Interviewer: The target is a GatB/YqeY domain-containing protein from the Bacteroidota/Chlorobiota group.

Target sequence: MELSDRIGSDMKEAMRSGEKLRLETLRSLRAVMLELEKSGKDNVTDDDELKAVMNQAKRRKDAAEQFRAAGRDDLAAKEDAELVFIELYLPKQLSDDDIKAEVNKIVQEAGASGPGDFKIVMPKAMAAMRGRADGSRVQAAVKSALEGSAG

Starting minibinder: SKEIERAKKLMVKLVRAMFEEMGGTEEEFEKAMKNLWNELDENMLKVLAESDPEAVLEELHIMVVSGLPEELKKKFFKAFLKVQKKVRKAMQ

Designer: Every structure and binding outcome here is a computational prediction, not a measurement.

Interviewer: The binder's loop residue Asp41 grazes target Arg16. What is your best estimate: does Asp41Trp strengthen, weaken or preserve binding?

Designer: Weakens it greatly, by this estimate. No reliable pose emerges, perhaps because the loop cannot accommodate so large a ring. The starting design remains the template, the best design so far, on which each round builds.

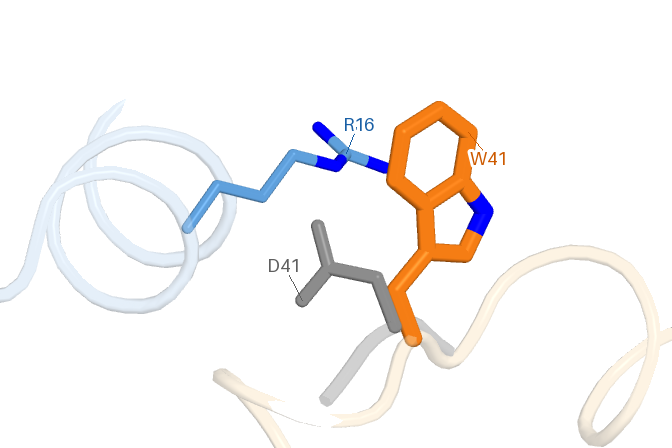
Asp41Trp overlaid on the template's pose near target Arg16, with the old side chain gray, the new one orange and target residues blue. In every panel, a dashed line is a polar contact in that particular model; the description keeps to bonds found in a majority of the models.

Interviewer: Asn43, on binder helix 3, rests against target Arg16 and hydrogen-bonds to its backbone. Should Asn43Glu go into affinity maturation?

Designer: No; it seems to undermine predicted binding severely. The binder has no convincing placement. Unlike asparagine, glutamate's side chain cannot donate a hydrogen bond, which may matter here.

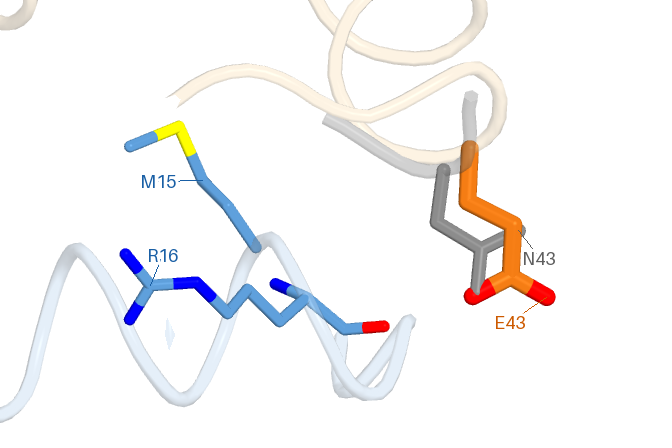
Asn43Glu overlaid on the template's pose, with target Met15 and Arg16.

Interviewer: Glu39, on binder helix 2, forms a salt bridge with target Lys12. Would Glu39Lys make it bind any differently?

Designer: Yes, far more weakly in the prediction, with no dependable pose. Reversing the charge probably turns attraction to Lys12 into repulsion.

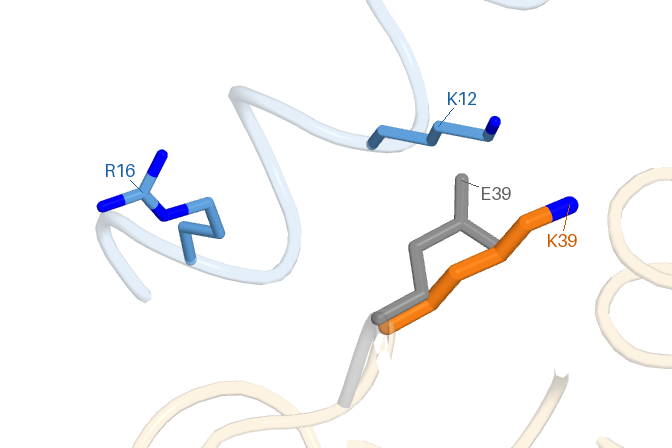
Glu39Lys beside target Lys12 and Arg16.

Interviewer: Ile62, on binder helix 4, sits against target Gly8, Met11, Lys12 and Arg30. Briefly, how does Ile62Ala change binding?

Designer: It leaves predicted binding about as is. Alanine only brushes Arg30, and binder Met63 loses target Met15, so the contacts don't explain the tolerance. The template keeps isoleucine.

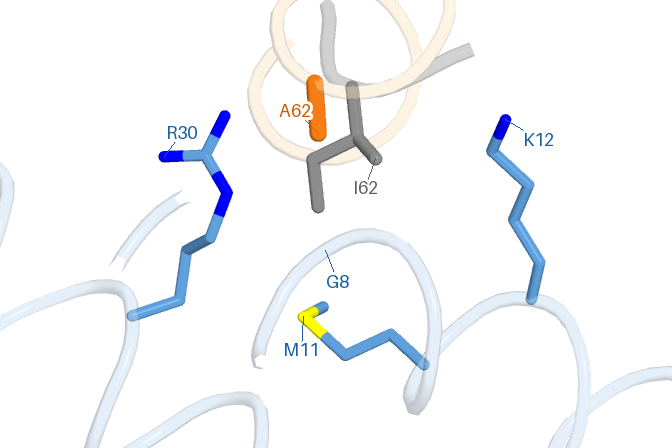
Ile62Ala with target Gly8, Met11, Lys12 and Arg30.

Interviewer: Phe77, on binder helix 5, lies against target Leu34 and Glu37. True or false: Phe77Asn strengthens binding.

Designer: True, modelled binding improves, and this becomes the template. Asparagine hardly reaches either residue, but binder Leu48 and Glu58 now meet target Met15 and Arg27 respectively, while binder Ser51 loses its hydrogen bond to Arg27. The gain may come from the interface resettling.

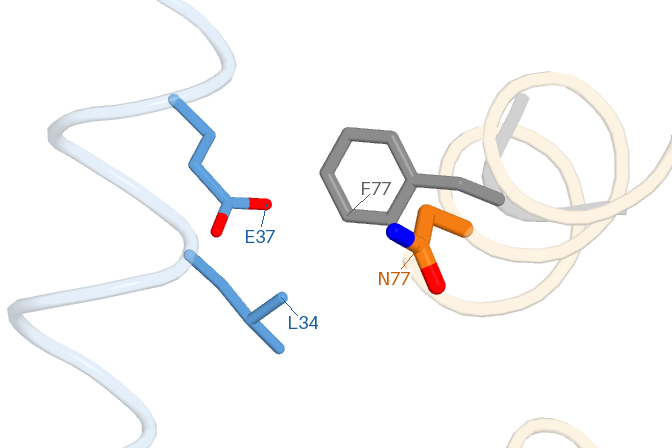
Phe77Asn beside target Leu34 and Glu37.

Interviewer: Binder Leu48 and Glu59 touch target Met15, Glu59 pairs with target Arg27, and Ile62 contacts target Met11, Lys12 and Arg30. Which way do Leu48Lys, Glu59Asp and Ile62Arg together shift affinity?

Designer: Downward; predicted affinity drops sharply, and the pose is uncertain. New positive charges may suit this lysine- and arginine-rich face poorly, though no single mutation can be blamed.

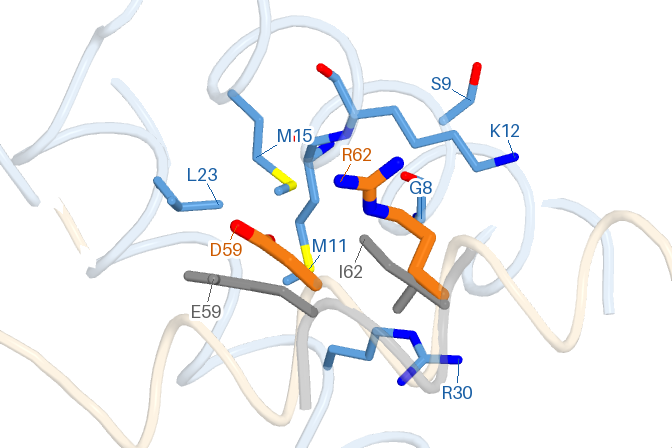
Ile62Arg and Glu59Asp overlaid on the template's pose, with target residues including Met11, Lys12, Met15 and Arg30.

Interviewer: In this template, binder Glu39 pairs with both Lys12 and Arg16 of the target. Does Glu39Trp strengthen, weaken or preserve binding?

Designer: Weakens it greatly, by this estimate, leaving no credible pose. Both replacements at this position remove the negative charge, suggesting that the charge matters.

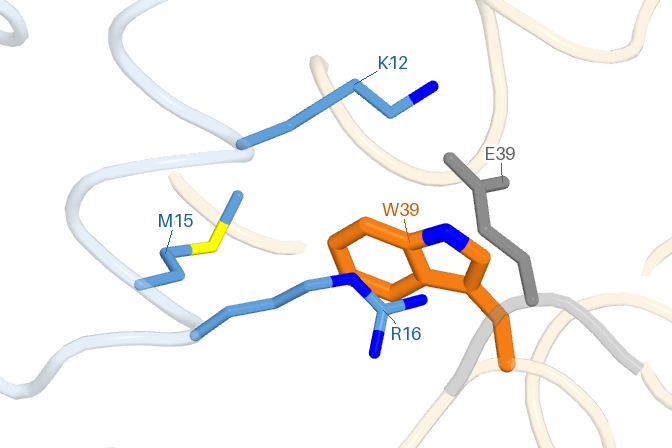
Glu39Trp with target Lys12, Met15 and Arg16.

Interviewer: Met44, on binder helix 3, leans on target Met15 and Arg16. Should Met44Leu go forward?

Designer: No; it seems to undermine modelled binding. Leucine keeps Arg16 but loses Met15, perhaps because its branched chain has less reach. Binder Glu39, Asn43 and Glu50 each lose a polar contact, although Asp41 and Asn77 gain them.

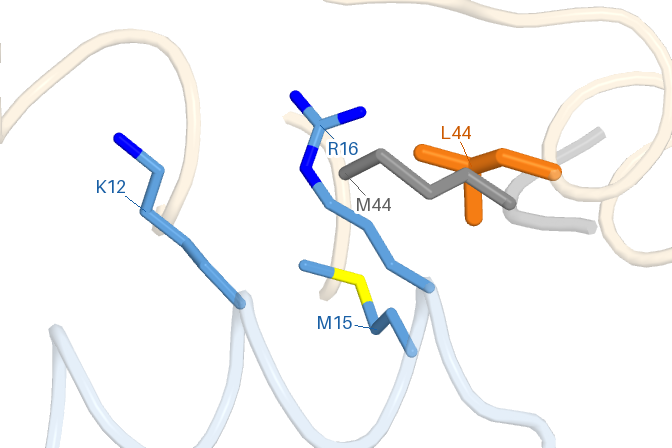
Met44Leu with target Lys12, Met15 and Arg16.

Interviewer: Val47, on the same helix, skims target Met15, Gly18 and Leu23. Would the Val47Tyr variant bind any differently?

Designer: Yes, more weakly, as computed. Tyrosine presses against Met15 and Leu23 and hydrogen-bonds to target Arg27. Those added contacts don't account for the decline.

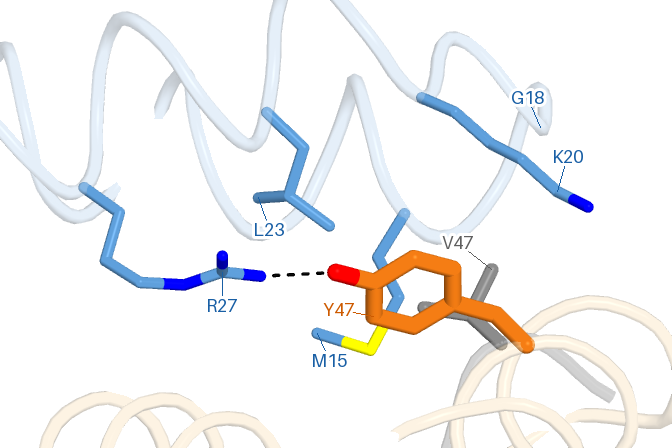
Val47Tyr among target Met15, Gly18, Lys20, Leu23 and Arg27.

Interviewer: His61, on binder helix 4, hydrogen-bonds to target Arg30 and touches target Leu34. What does His61Tyr do?

Designer: It badly erodes predicted binding, and no trustworthy pose remains. Histidine's compact ring may offer Arg30 an acceptor where the longer tyrosine cannot.

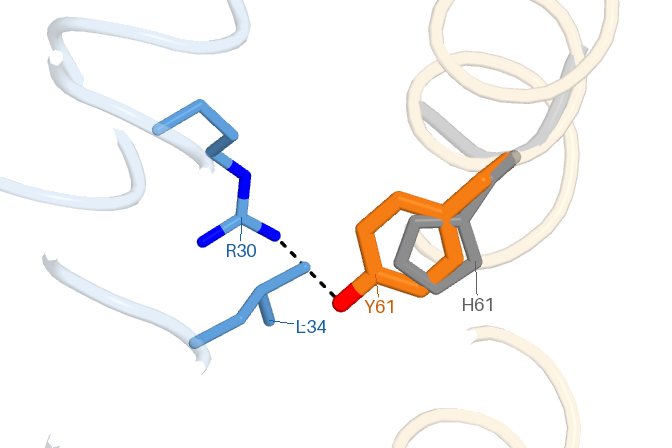
His61Tyr beside target Arg30 and Leu34.

Interviewer: Met63, also on binder helix 4, contacts target Met15. True or false: Met63Phe strengthens binding.

Designer: True, predicted binding improves, and the mutation joins Phe77Asn in the template. The ring meets target Lys12 as well as Met15, and binder Met44 also reaches Lys12. A broad nonpolar face plausibly covers methionine and lysine's hydrocarbon stem better.

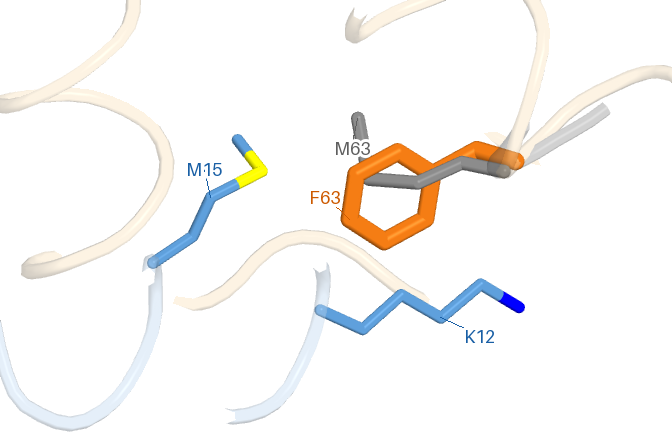
Met63Phe beside target Lys12 and Met15.

Interviewer: Binder Leu48 touches target Met15. On helix 5, Leu81 rests on target Lys38, with the binder's like-charged Lys85 nearby. Predict how Leu48Arg, Leu81Phe and Lys85Ser shift affinity.

Designer: Downward; expected affinity falls steeply. Arg48 retains Met15, Phe81 spans target Leu34 and Lys38, and Ser85 makes no lasting contact. Binder Asn43 loses its hydrogen bond, and Met44 and Val47 lose packing. Helix 3 may be unsettled, but this round cannot say by which mutation.

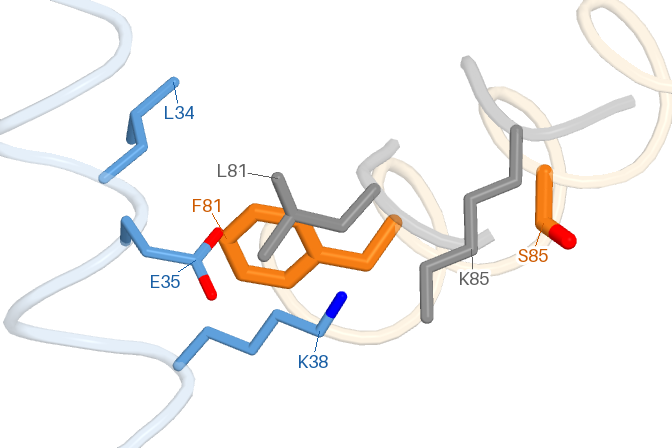
Leu81Phe and Lys85Ser with target Leu34, Glu35 and Lys38.

Interviewer: Binder Met44 covers target Lys12, Met15 and Arg16; Glu50, on helix 3, pairs with target Lys20; and Phe80, on helix 5, touches target Leu34. What is your estimate for binding with Met44Tyr, Glu50Asp and Phe80Met?

Designer: They roughly preserve it, by this estimate, so the template stands. Tyr44 keeps those neighbours and hydrogen-bonds to Arg16, while Asp50 loses the salt bridge and Met80 only grazes Leu34. Binder Asn43 loses its hydrogen bond, but binder Lys73 pairs with target Asp5. Gains and losses may cancel.

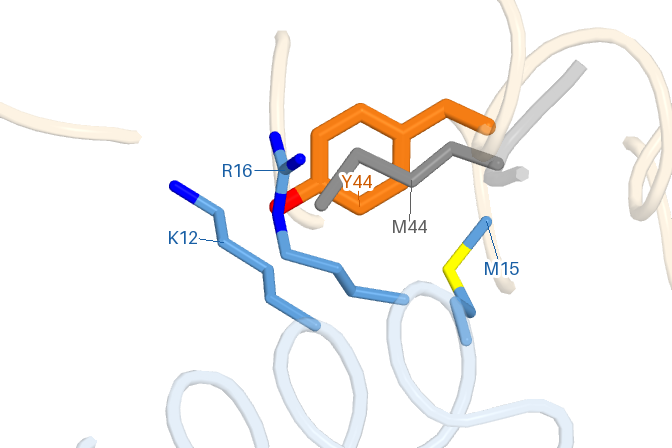
Met44Tyr with target Lys12, Met15 and Arg16.

Interviewer: With Phe63 present, binder Val47 sits against target Met15. Should Val47Tyr go forward on this template?

Designer: No; it seems to undermine computed binding severely. Tyrosine again reaches target Met15, Leu23 and Arg27, but binder Asn43, Met44 and Leu48 all lose contacts. The bulky ring may gain its own contacts at the expense of its helix.

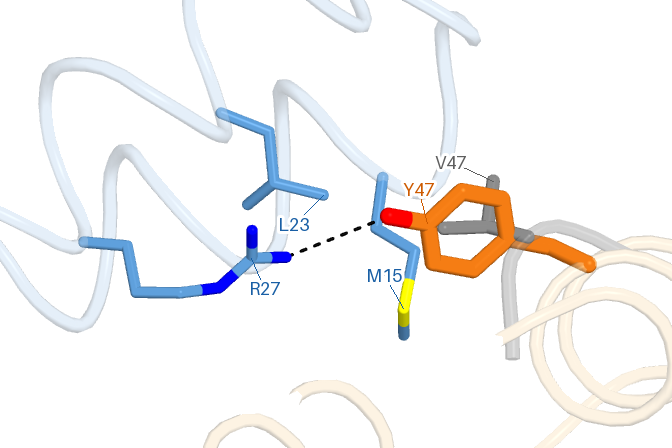
Val47Tyr with target Met15, Leu23 and Arg27.

Interviewer: On binder helix 4, Glu59 touches target Met15 and pairs with Arg27, while Ser66 hydrogen-bonds to target Lys12. Binder Asn77 brushes target Leu34 and Glu37. Would Glu59Tyr, Ser66Glu and Asn77Phe make it bind any differently?

Designer: Yes, more strongly in the prediction, and all three enter the template. Tyr59 spreads over target Met11, Met15, Leu23 and Arg27, Glu66 forms a salt bridge with Lys12, and the restored Phe77 meets target Leu34, Glu37 and Lys38. Wider nonpolar coverage and charge pairing may outweigh losses such as binder Glu50's salt bridge, though the credit cannot be divided.

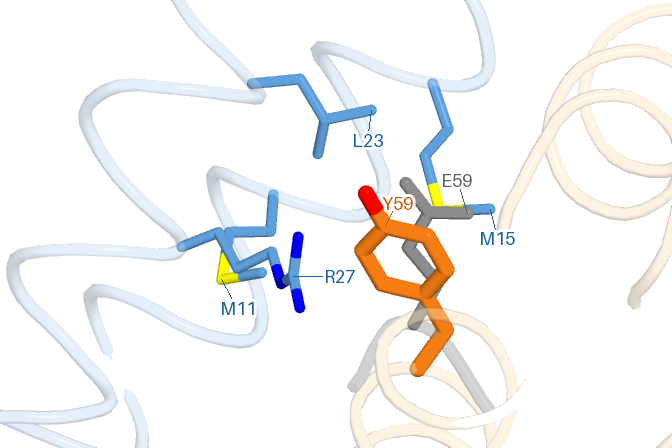
Glu59Tyr among target Met11, Met15, Leu23 and Arg27.

Interviewer: Binder Phe77 has those contacts, Met44 still covers target Lys12, Met15 and Arg16, and Val47 touches Met15. Briefly, how do Met44Tyr, Val47Glu and Phe77Leu change binding?

Designer: They leave modelled binding about as is, and the template stays. Tyr44 keeps methionine's partners, Glu47 touches target Met15 and Leu23 and pairs with Lys20, and Leu77 retains only target Leu34. Polar contacts elsewhere come and go, possibly balancing out.

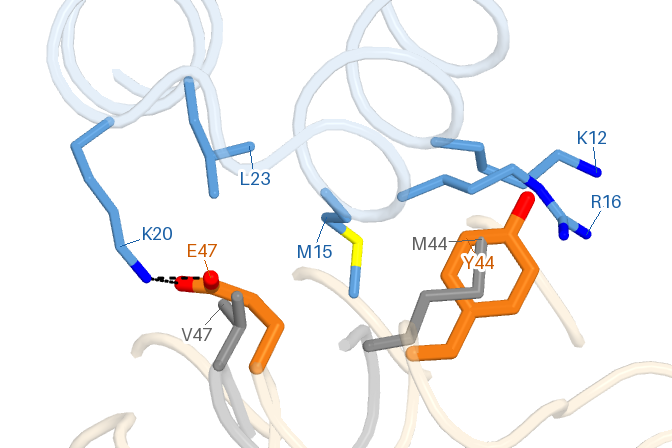
Met44Tyr and Val47Glu with target Lys12, Met15, Arg16, Lys20 and Leu23.

Interviewer: Binder Glu39 pairs with target Lys12, Met44 covers that same patch, and His61 hydrogen-bonds to target Arg30. True or false: Glu39Ser, Met44Trp and His61Met strengthen binding.

Designer: False; predicted binding gets far weaker, with no settled pose. Removing the acid and the histidine may be costly, as earlier rounds suggest, but tryptophan's bulk could contribute too.

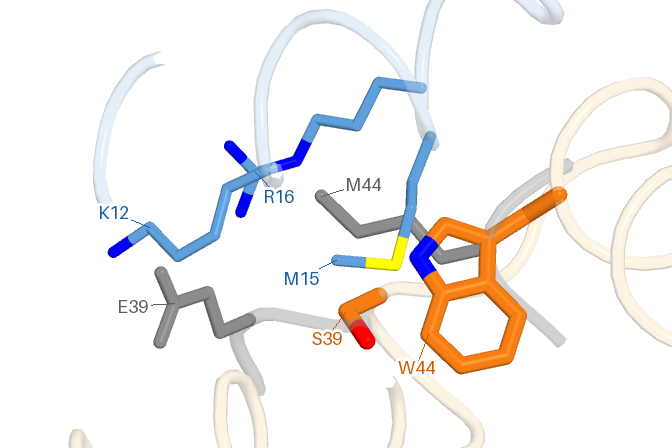
Met44Trp and Glu39Ser with target Lys12, Met15 and Arg16.

Interviewer: Which design ranks best overall?

Designer: The one carrying Glu59Tyr, Met63Phe and Ser66Glu, with position 77 back to phenylalanine. It ranks far above the start, and its interface is predicted with confidence.

Its sequence: SKEIERAKKLMVKLVRAMFEEMGGTEEEFEKAMKNLWNELDENMLKVLAESDPEAVLEYLHIFVVEGLPEELKKKFFKAFLKVQKKVRKAMQ

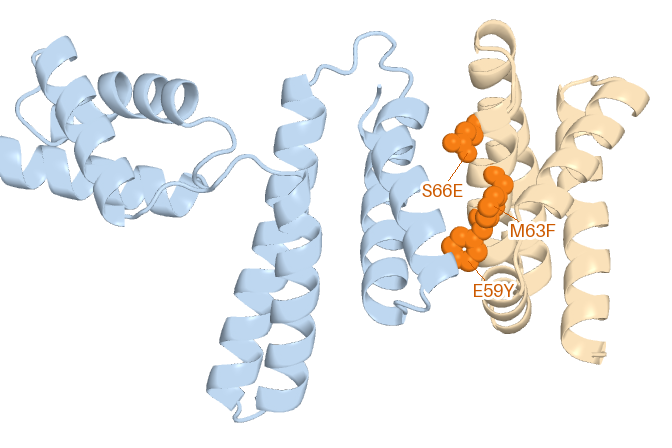
The whole final complex, with the target pale blue, the binder pale orange and side chains that differ from the start as orange spheres.

Interviewer: What does this target want from a binder?

Designer: The predictions favor nonpolar coverage around target Met15, supplied by binder Met44, Val47, Leu48 and the aromatic Tyr59 and Phe63. Around that patch, they favor partners for the target's basic residues: acids at binder positions 39 and 66 for Lys12, Asn43 for Arg16's backbone, and His61 for Arg30. Tyr59 and Glu66 are supported only as part of a combination.

Binder Phe77, Phe80 and Leu81 cover target Leu34 and Lys38, though position 77 appears flexible. Position 62 tolerates alanine, and 44 accepts tyrosine alongside other changes. The predictions argue against removing Glu39's charge, and against tryptophan at 41, glutamate at 43, leucine at 44 and tyrosine at 47 or 61. Positive charges at 48 or 62 also look risky, although that evidence comes only from combined mutations.